User: The target is a carboxypeptidase regulatory-like domain-containing protein from Methylococcaceae: MKTQFQIILLIVTFLSGNAAFAESTALQPQAQGDITFVSGGVGLDEVDAIHSLKPNYNLHLLFAISSGKYLSDIEVAIFDKKGNGYLQAVSLGPFMLVNLKPGSYYVKAQLDGKAIKKKVTVTGHKATSVSFIWPHE

The starting antibody Fv, numbered sequentially along each chain (H: for heavy, L: for light, no prefix for the target), is: VH: QVQLVQSGAELKKPGSSVKVSCKASGYDFDQSFHNWVKQAPGQGLEWIGRIYARIGLAHYNQDFKDKATLTVDKSTNTAYMELSSLRSEDTAVYYCARTILFTPSDWGQGTLVTVSS VL: DIQMTQSPSTLSASVGDRVTITCKASENIDDDLSWYQQKPGKAPKLLIYGADYLETGVPSRFSGSGSGTDFTLTISSLQPDDFATYYCGQQYGRVYTFGQGTKVEVK

Predicted complex (target, then binder):
């Protein structure tokens, strides 16, 4: 009687263990003002989740070094030429997806000791994809 | 509306530690970066480090990595800086400041830490 | 670390003067430069960010210019409230650094 309860409890515990991934902030959409965003892509499950989320966002950012190694913990700021700030966050993986109103923006990504700043145009039709590639870590 | 209120002045002996608080209001603390800056008497500004409150990720000036520890308490919207192994050259006003576009923008009133033998 | 050098260290001026303060970076920092004003016993106040963007609530007599390594803060007509110490700071690198300061005092 007690042995069968222990077996059932272990099975329930294993099924409940998946809740830890559901609590990851890396794949939950977030907001700063009117701007929604999500970041992640550490591991294959997160890459698949990022891919499924891409259609909901009009700006797609990728962070890597030239060897092809993907980077995480990248500090990101998005602003316009007038200096108005729209987003300031840390990307928790190599992918960050952002929704912006159509317009022209600067995106600055900072890897330890070196920043890359790019001018991007966001439209209402197709997503804009931008890569930030450092020569090395 | 944006406010950063720091803890009061501290008088400390060499070899002790101190923890300075910076309570924030009027903005989204969790989505913000918080800087700490040292100003020794009659001297300029020296950046200690910053912390991203959402995940507790801190980056330090190399000169302070063995001196300062930055933490946050999201439940009270408070950033902390702890200074260890205090020496007389640690006597300074310490400021917290939140970042906008990587720039320390809104500053606390400062906390005087005096280390005297 | 990126070193920031301000000139002059001290500047004597009268109300109504045009005041110019310079800041030089030891390497290219694009436009990632800010200017601060500090009065005795007070925290620094942000005036200019991104080399030439005026912070909200800062009087239009303040302006910034420059990119790369050479930057300038200009006060077009000095007012009594503008006697203070001014600092530049760079946010290009991971380690933020400040200039040594420029004290603007009554002539």
């Amino acid at each position: 009687m007690k042995t069968q309860f222990q077996i059932i409890l272990l099975i329930v515990t294993f099924l409940s263990g998946n809740a830890a991934f559901a609590e990851s902030t890396a794949l939950q959409p977030q907001a700063q003002g009117d701007i929604t965003f999500v970041s992640g892509g550490v591991g294959l499950d997160e890459v698949d989740a990022i891919h499924s989320l891409k259609p909901n966002y009009n700006l797609h950012l990728l962070f890597a070094i030239s060897s092809g190694k993907y980077l995480s913990d990248i500090e990101v700021a998005i602003f316009d030429k007038k200096g108005n700030g729209y987003l300031q966050a840390v990307s928790l993986g190599p992918f960050m997806l952002v929704n912006l109103k159509p317009g022209s923006y600067y995106v600055k990504a900072q890897l330890d000791g070196k920043a890359i700043k790019k001018k991007v145009t966001v439209t209402g039709h197709k997503a804009t994809s931008v890569s930030f590639i450092w020569p090395h870590e | 509306q944006v406010q950063l209120v720091q803890s009061g002045a501290e008088l400390k002996k060499p070899g002790s530690s101190v923890k300075v608080s910076c309570k924030a209001s009027g903005y989204d603390f969790d989505q913000s970066f918080h800087n700490w800056v040292k100003q020794a008497p009659g001297q300029g500004l020296e950046w200690i480090g910053r912390i991203y409150a959402r995940i507790g990720l801190a980056h330090y000036n190399q000169d302070f990595k063995d001196k300062a520890t930055l933490t946050v308490d999201k439940s009270t919207n408070t950033a902390y800086m702890e200074l260890s192994s205090l020496r007389s050259e640690d006597t300074a006003v310490y400021y917290c400041a939140r970042t906008i576009l990587f720039t320390p923008s809104d500053w606390g009133q400062g906390t005087l830490v005096t280390v005297s033998s | 670390d990126i070193q920031m050098t301000q000139s002059p260290s001290t500047l004597s001026a009268s109300v109504g003067d045009r005041v110019t303060i310079t800041c030089k970076a030891s390497e290219n920092i694009d436009d990632d430069l800010s200017w601060y004003q500090q009065k005795p016993g007070k925290a620094p106040k942000l005036l200019i960010y991104g080399a030439d963007y005026l912070e909200t609530g800062v009087p239009s007599r303040f302006s910034g210019s420059g990119s790369g390594t050479d930057f300038t803060l200009t006060i077009s007509s000095l007012q009594p409230d503008d006697f203070a110490t001014y600092y530049c700071g760079q946010q290009y690198g991971r380690v933020y650094t400040f200039g040594q300061g420029t004290k603007v005092e009554v002539k």

Model: Every effect described here comes from a computed assessment of a predicted complex, so neither structures nor outcomes are measured.

User: Classify the effect of L:Y53F on binding as increased, decreased or unchanged.

Model: Essentially unchanged in the prediction, so the starting design remains the current lead. In CDR-L2, L:Y53 rests against K81, K82 and G83 and hydrogen-bonds to the K81 backbone. Phenylalanine gives up that bond but keeps the packing, which suggests the hydroxyl is dispensable.

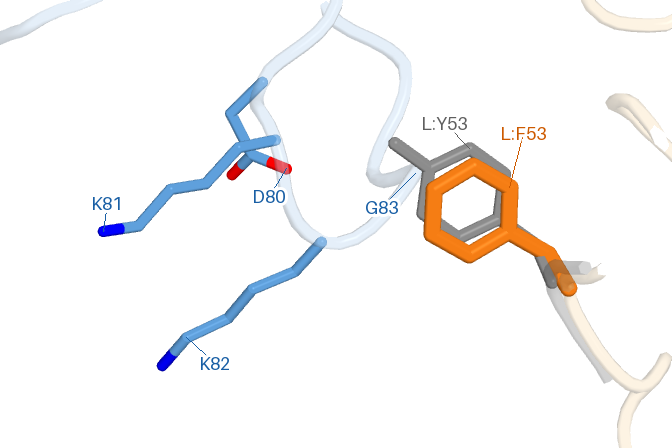
L:Y53F beside K81, K82 and G83, with the old side chain gray, the new one orange and target residues blue. Dashes in these pictures mark polar contacts in a single prediction; only those that persist from model to model count as bonds in the text.

User: With H:R50H and L:D32E, would the antibody hold the target more firmly?

Model: No, it is predicted to hold far less firmly. In the current lead, H:R50 forms a salt bridge with E75, and L:D32 with K108. Histidine is shorter than arginine and mostly neutral, while glutamate keeps aspartate's charge but reaches farther. Either could upset the pairing, but the mutant cannot be placed reliably on the target.

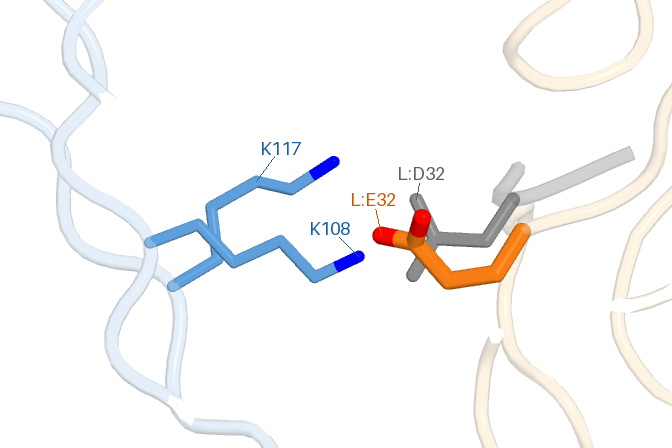
L:D32E near the target's K108 and K117.

User: Does H:Y52M with H:L57F strengthen binding?

Model: No, predicted binding gets much weaker. Both sit in CDR-H2, where H:Y52 lies against A89 and V90, and H:L57 against D73. Losing a flat ring at one site or adding one at the other may spoil the fit, though the modelled complex is too uncertain to show new contacts.

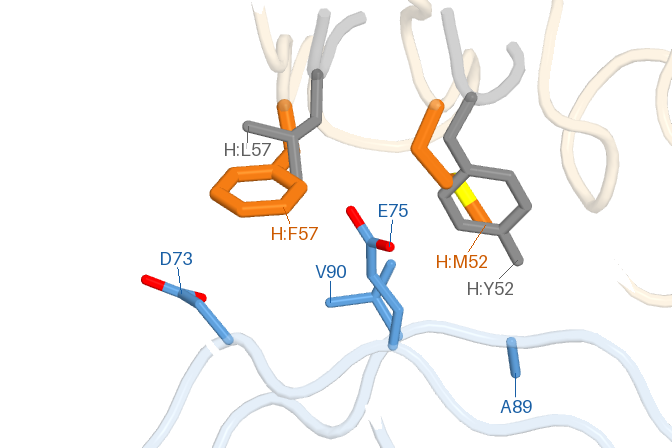
H:Y52M and H:L57F with the target's D73, E75, A89 and V90.

User: In what direction, if any, would H:I55G move binding?

Model: Downward, in the prediction. H:I55 in CDR-H2 makes a hydrophobic contact with L92, which glycine has no side chain to maintain. Backbone hydrogen bonds from L:Q91 to K108 and from L:Y92 to Q110 also disappear, so the disturbance may spread beyond this loop.

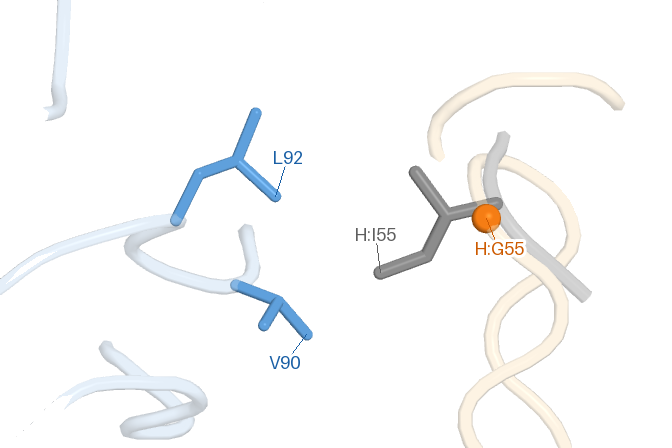
H:I55G near the target's V90 and L92.

User: Briefly: H:R50K plus H:Y52T, and binding?

Model: The pair is predicted to impair it. H:K50 keeps the E75 salt bridge and adds a hydrogen bond to Q110. H:T52 touches E75 and V90 but no longer A89, and H:I55 shifts from L92 to D73. Keeping the positive charge apparently falls short when the nearby ring also goes.

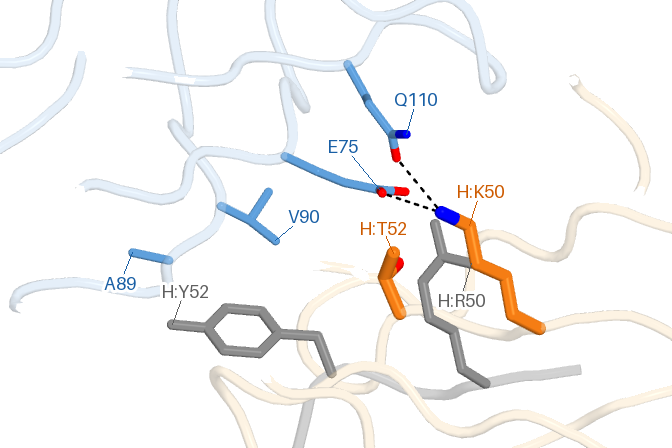
H:R50K and H:Y52T with the target's E75, A89, V90 and Q110.

User: If H:R50A and H:Y52F were made, would you call the result a stronger or weaker binder?

Model: Far weaker, as modelled, with no dependable bound arrangement. Alanine cannot form the salt bridge with E75, whereas phenylalanine retains a ring that could cover A89 and V90. That makes the lost arginine the likelier cause, although this mutant does not separate the swaps.

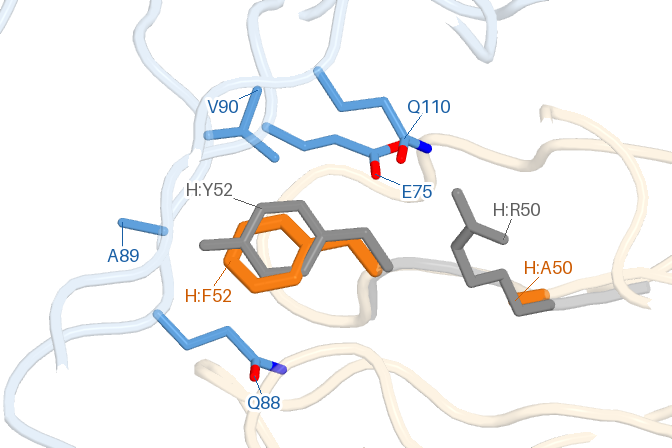
H:R50A and H:Y52F near the target's E75, A89 and V90.

User: How would you classify the effect of H:I100V with H:L101I?

Model: Predicted binding is about unchanged, and the starting design is still the current lead. In CDR-H3, H:V100 only grazes Q88, as isoleucine does. H:I101 preserves leucine's packing against F79 and G85 and its backbone hydrogen bond to Q88. These similar aliphatic side chains seem to do the same job.

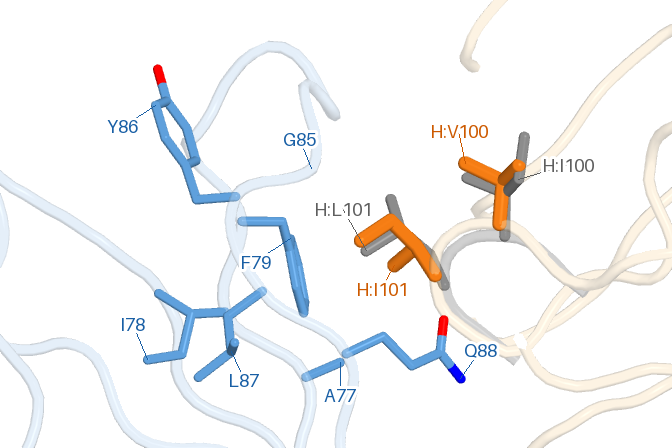
H:I100V and H:L101I beside the target's F79, G85 and Q88.

User: Would H:I100W with L:Y92K give a firmer hold?

Model: Yes, a far firmer one is predicted, and this mutant becomes the current lead. Where H:I100 merely brushes Q88, tryptophan spreads over G85, L87 and Q88, and H:F102 gains a backbone hydrogen bond to Q88. In CDR-L3, L:K92 loses the tyrosine's backbone bond to Q110 and just reaches G113. The broad indole covering a target strand is a plausible explanation, but neither swap is tested alone.

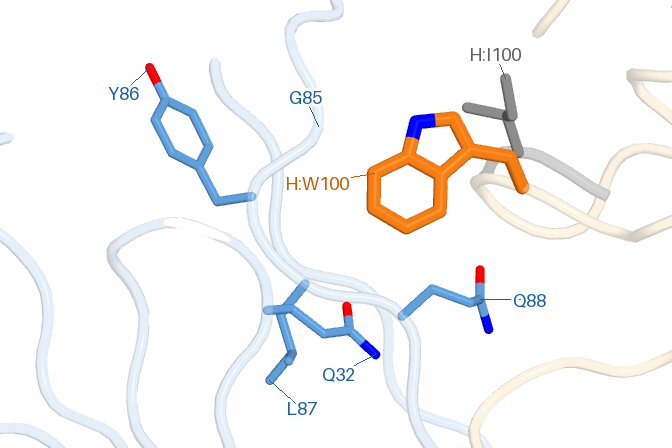
H:I100W alongside the target's G85, Y86, L87 and Q88.

User: Does adding L:D32S strengthen binding?

Model: No, computed binding stays about the same, and the swap is not kept. This CDR-L1 position trades its salt bridge with K108 for a hydrogen bond to the same lysine. A small polar partner therefore seems sufficient, even without a charge.

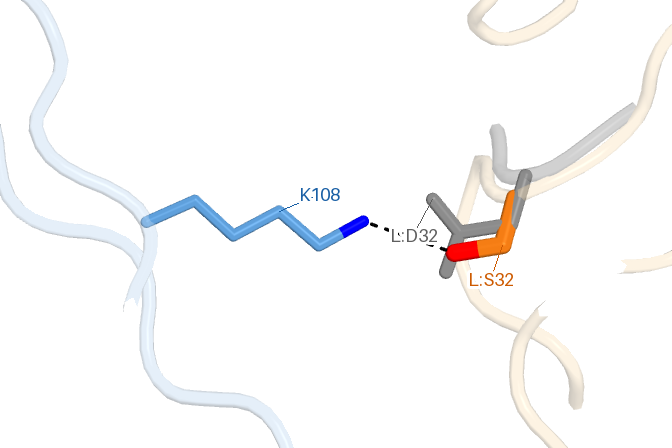
L:D32S next to the target's K108.

User: Which way, if any, would H:R50I with H:Y52V move binding?

Model: Downward from the current lead, by prediction. H:I50 has no lasting contact to replace the E75 salt bridge. H:Y52 packs against V90 and hydrogen-bonds to its backbone, while valine only skims E75 and V90. The shorter nonpolar side chains probably lack both the reach and the polar groups for this patch.

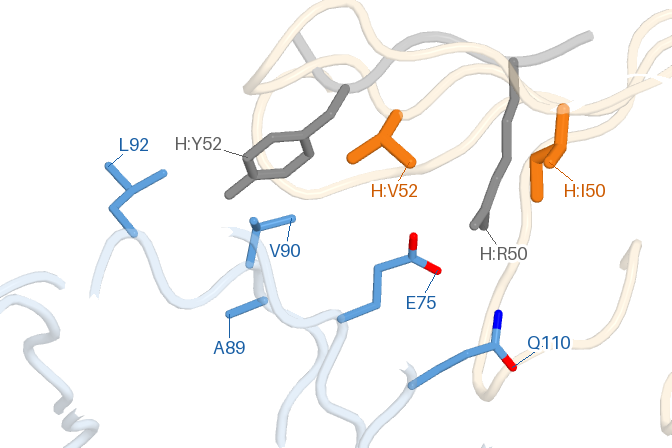
H:R50I and H:Y52V with the target's E75, V90 and L92.

User: In brief, what does L:Y53V do to binding?

Model: It is expected to impair it. Tyrosine lies against K82 and G83, which valine hardly reaches, and H:W100 also loses contact with L87. Since phenylalanine is tolerated here in the starting design, the ring's broad surface seems to be what counts.

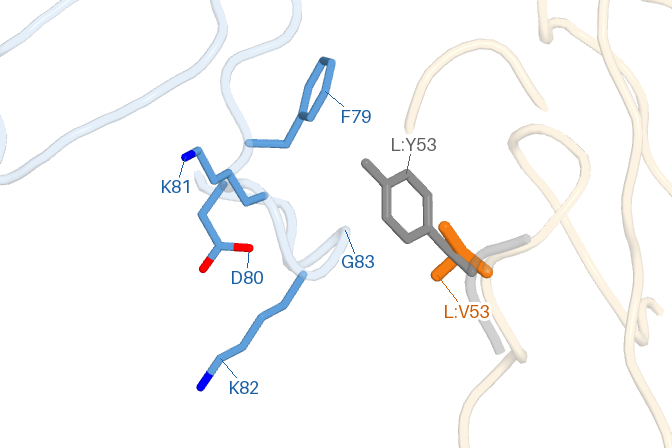
L:Y53V beside the target's K81, K82 and G83.

User: Would H:R54G with H:F102D make a stronger or weaker binder?

Model: A much weaker one, in the prediction. Glycine removes the contact of H:R54 with L92. H:F102 lies across E75, V76, A77, K108 and Q110, whereas aspartate forms a salt bridge with K108 and a hydrogen bond to Q110 but gives up E75 through A77 and the backbone bond to Q88. The new polar contacts apparently cannot repay the combined losses.

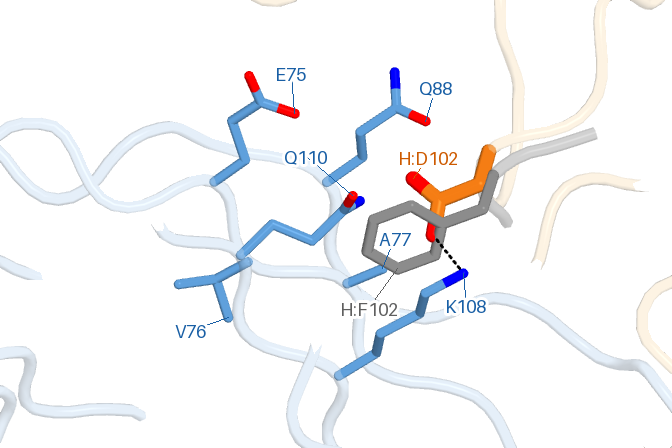
H:F102D among the target's E75, V76, A77, K108 and Q110.

User: Is binding increased, decreased or unchanged by H:T99I with H:W100Y?

Model: Sharply decreased, as computed. H:T99 scarcely meets Q88, and isoleucine gains a backbone hydrogen bond to it. However, H:Y100 only brushes G85 and Q88, where tryptophan covers both along with L87. A smaller aromatic ring may not span this strand, though H:T99I could share the blame.

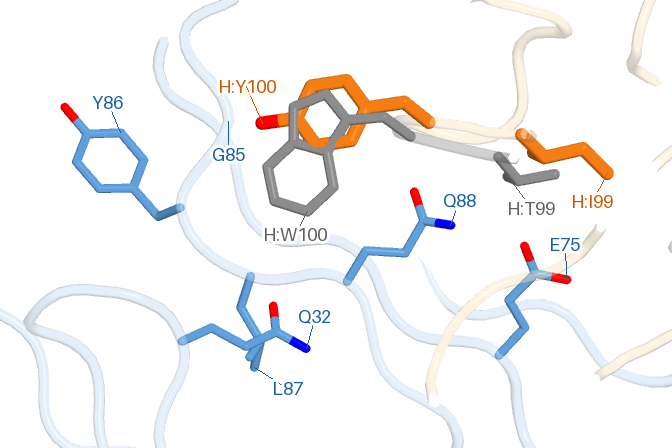
H:T99I and H:W100Y near the target's G85, L87 and Q88.

User: With H:D28V, would the antibody hold on more firmly?

Model: Yes, more firmly by prediction, so the swap joins the current lead. Aspartate and valine alike make only glancing contact with A31 from CDR-H1, while H:W100 now also packs against Y86. Removing the charge might let the nearby loops settle differently, but the local contacts do not explain the gain.

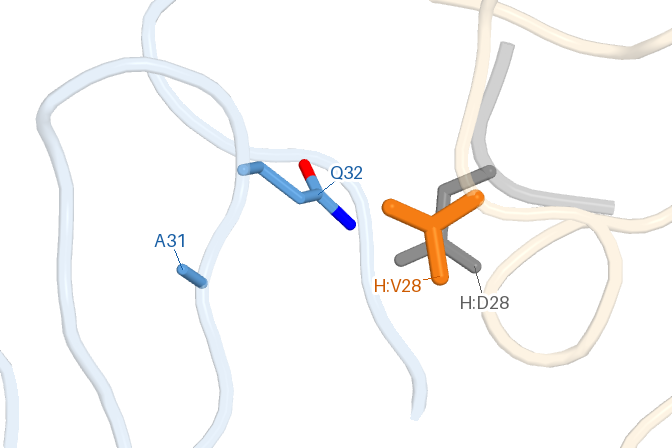
H:D28V near the target's A31 and Q32.

User: Does H:G56L with L:D52T strengthen binding?

Model: Yes, it strengthens predicted binding, and both swaps are carried forward. These positions, in CDR-H2 and CDR-L2, have no persistent contact with the target before or after. Any effect is presumably indirect, and its source is unresolved.

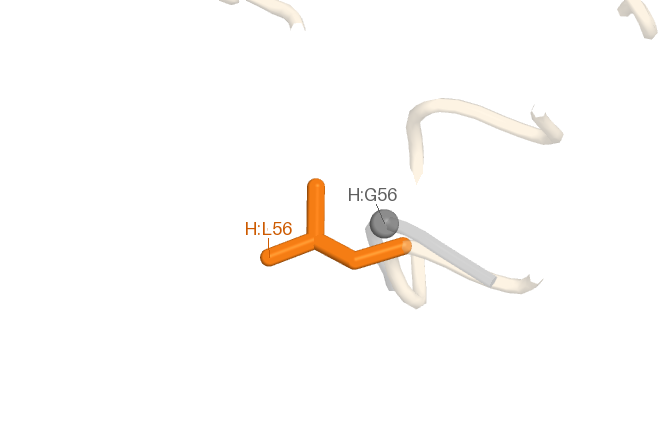
H:G56L, with no target residue close enough to be drawn.

User: Which design is best overall?

Model: The one carrying H:D28V, H:G56L, H:I100W, L:D52T and L:Y92K, which is predicted to bind far better than the start: VH: QVQLVQSGAELKKPGSSVKVSCKASGYVFDQSFHNWVKQAPGQGLEWIGRIYARILLAHYNQDFKDKATLTVDKSTNTAYMELSSLRSEDTAVYYCARTWLFTPSDWGQGTLVTVSS VL: DIQMTQSPSTLSASVGDRVTITCKASENIDDDLSWYQQKPGKAPKLLIYGATYLETGVPSRFSGSGSGTDFTLTISSLQPDDFATYYCGQQKGRVYTFGQGTKVEVK

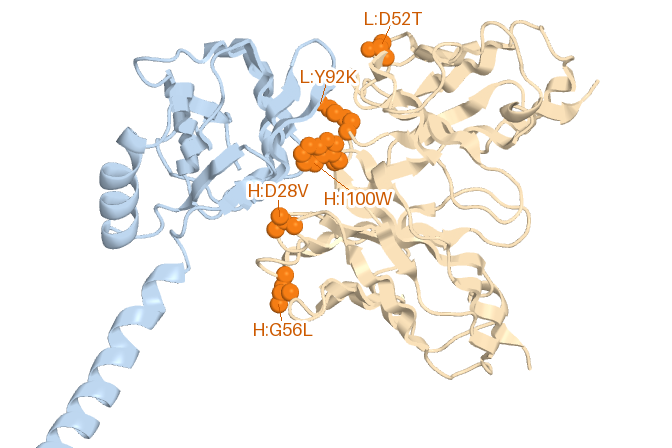
The whole final complex, with the target pale blue, the binder pale orange and side chains that differ from the start as orange spheres.

User: What does this target want from a binder?

Model: The predictions favor large aromatic side chains laid across its strands: tryptophan at H:100 over G85 through Q88, and phenylalanine at H:102 over E75 through A77. Between them, H:101 accepts leucine or isoleucine while its backbone bonds to Q88. They also favor arginine at H:50 facing E75 together with tyrosine at H:52 on V90. All of these preferences are inferred from paired swaps.

Single swaps support a hydrophobic side chain at H:55 against L92, an aromatic ring at L:53 against K82 and G83, aspartate or serine at L:32 facing K108, and valine over aspartate at H:28. Away from direct contact, leucine at H:56 and threonine at L:52 are favored as a pair. The predictions argue against replacing H:R50 and H:Y52 together, shrinking the side chains at H:55, H:100 or L:53, and trading the packing of H:R54 and H:F102 for glycine and a small charged group.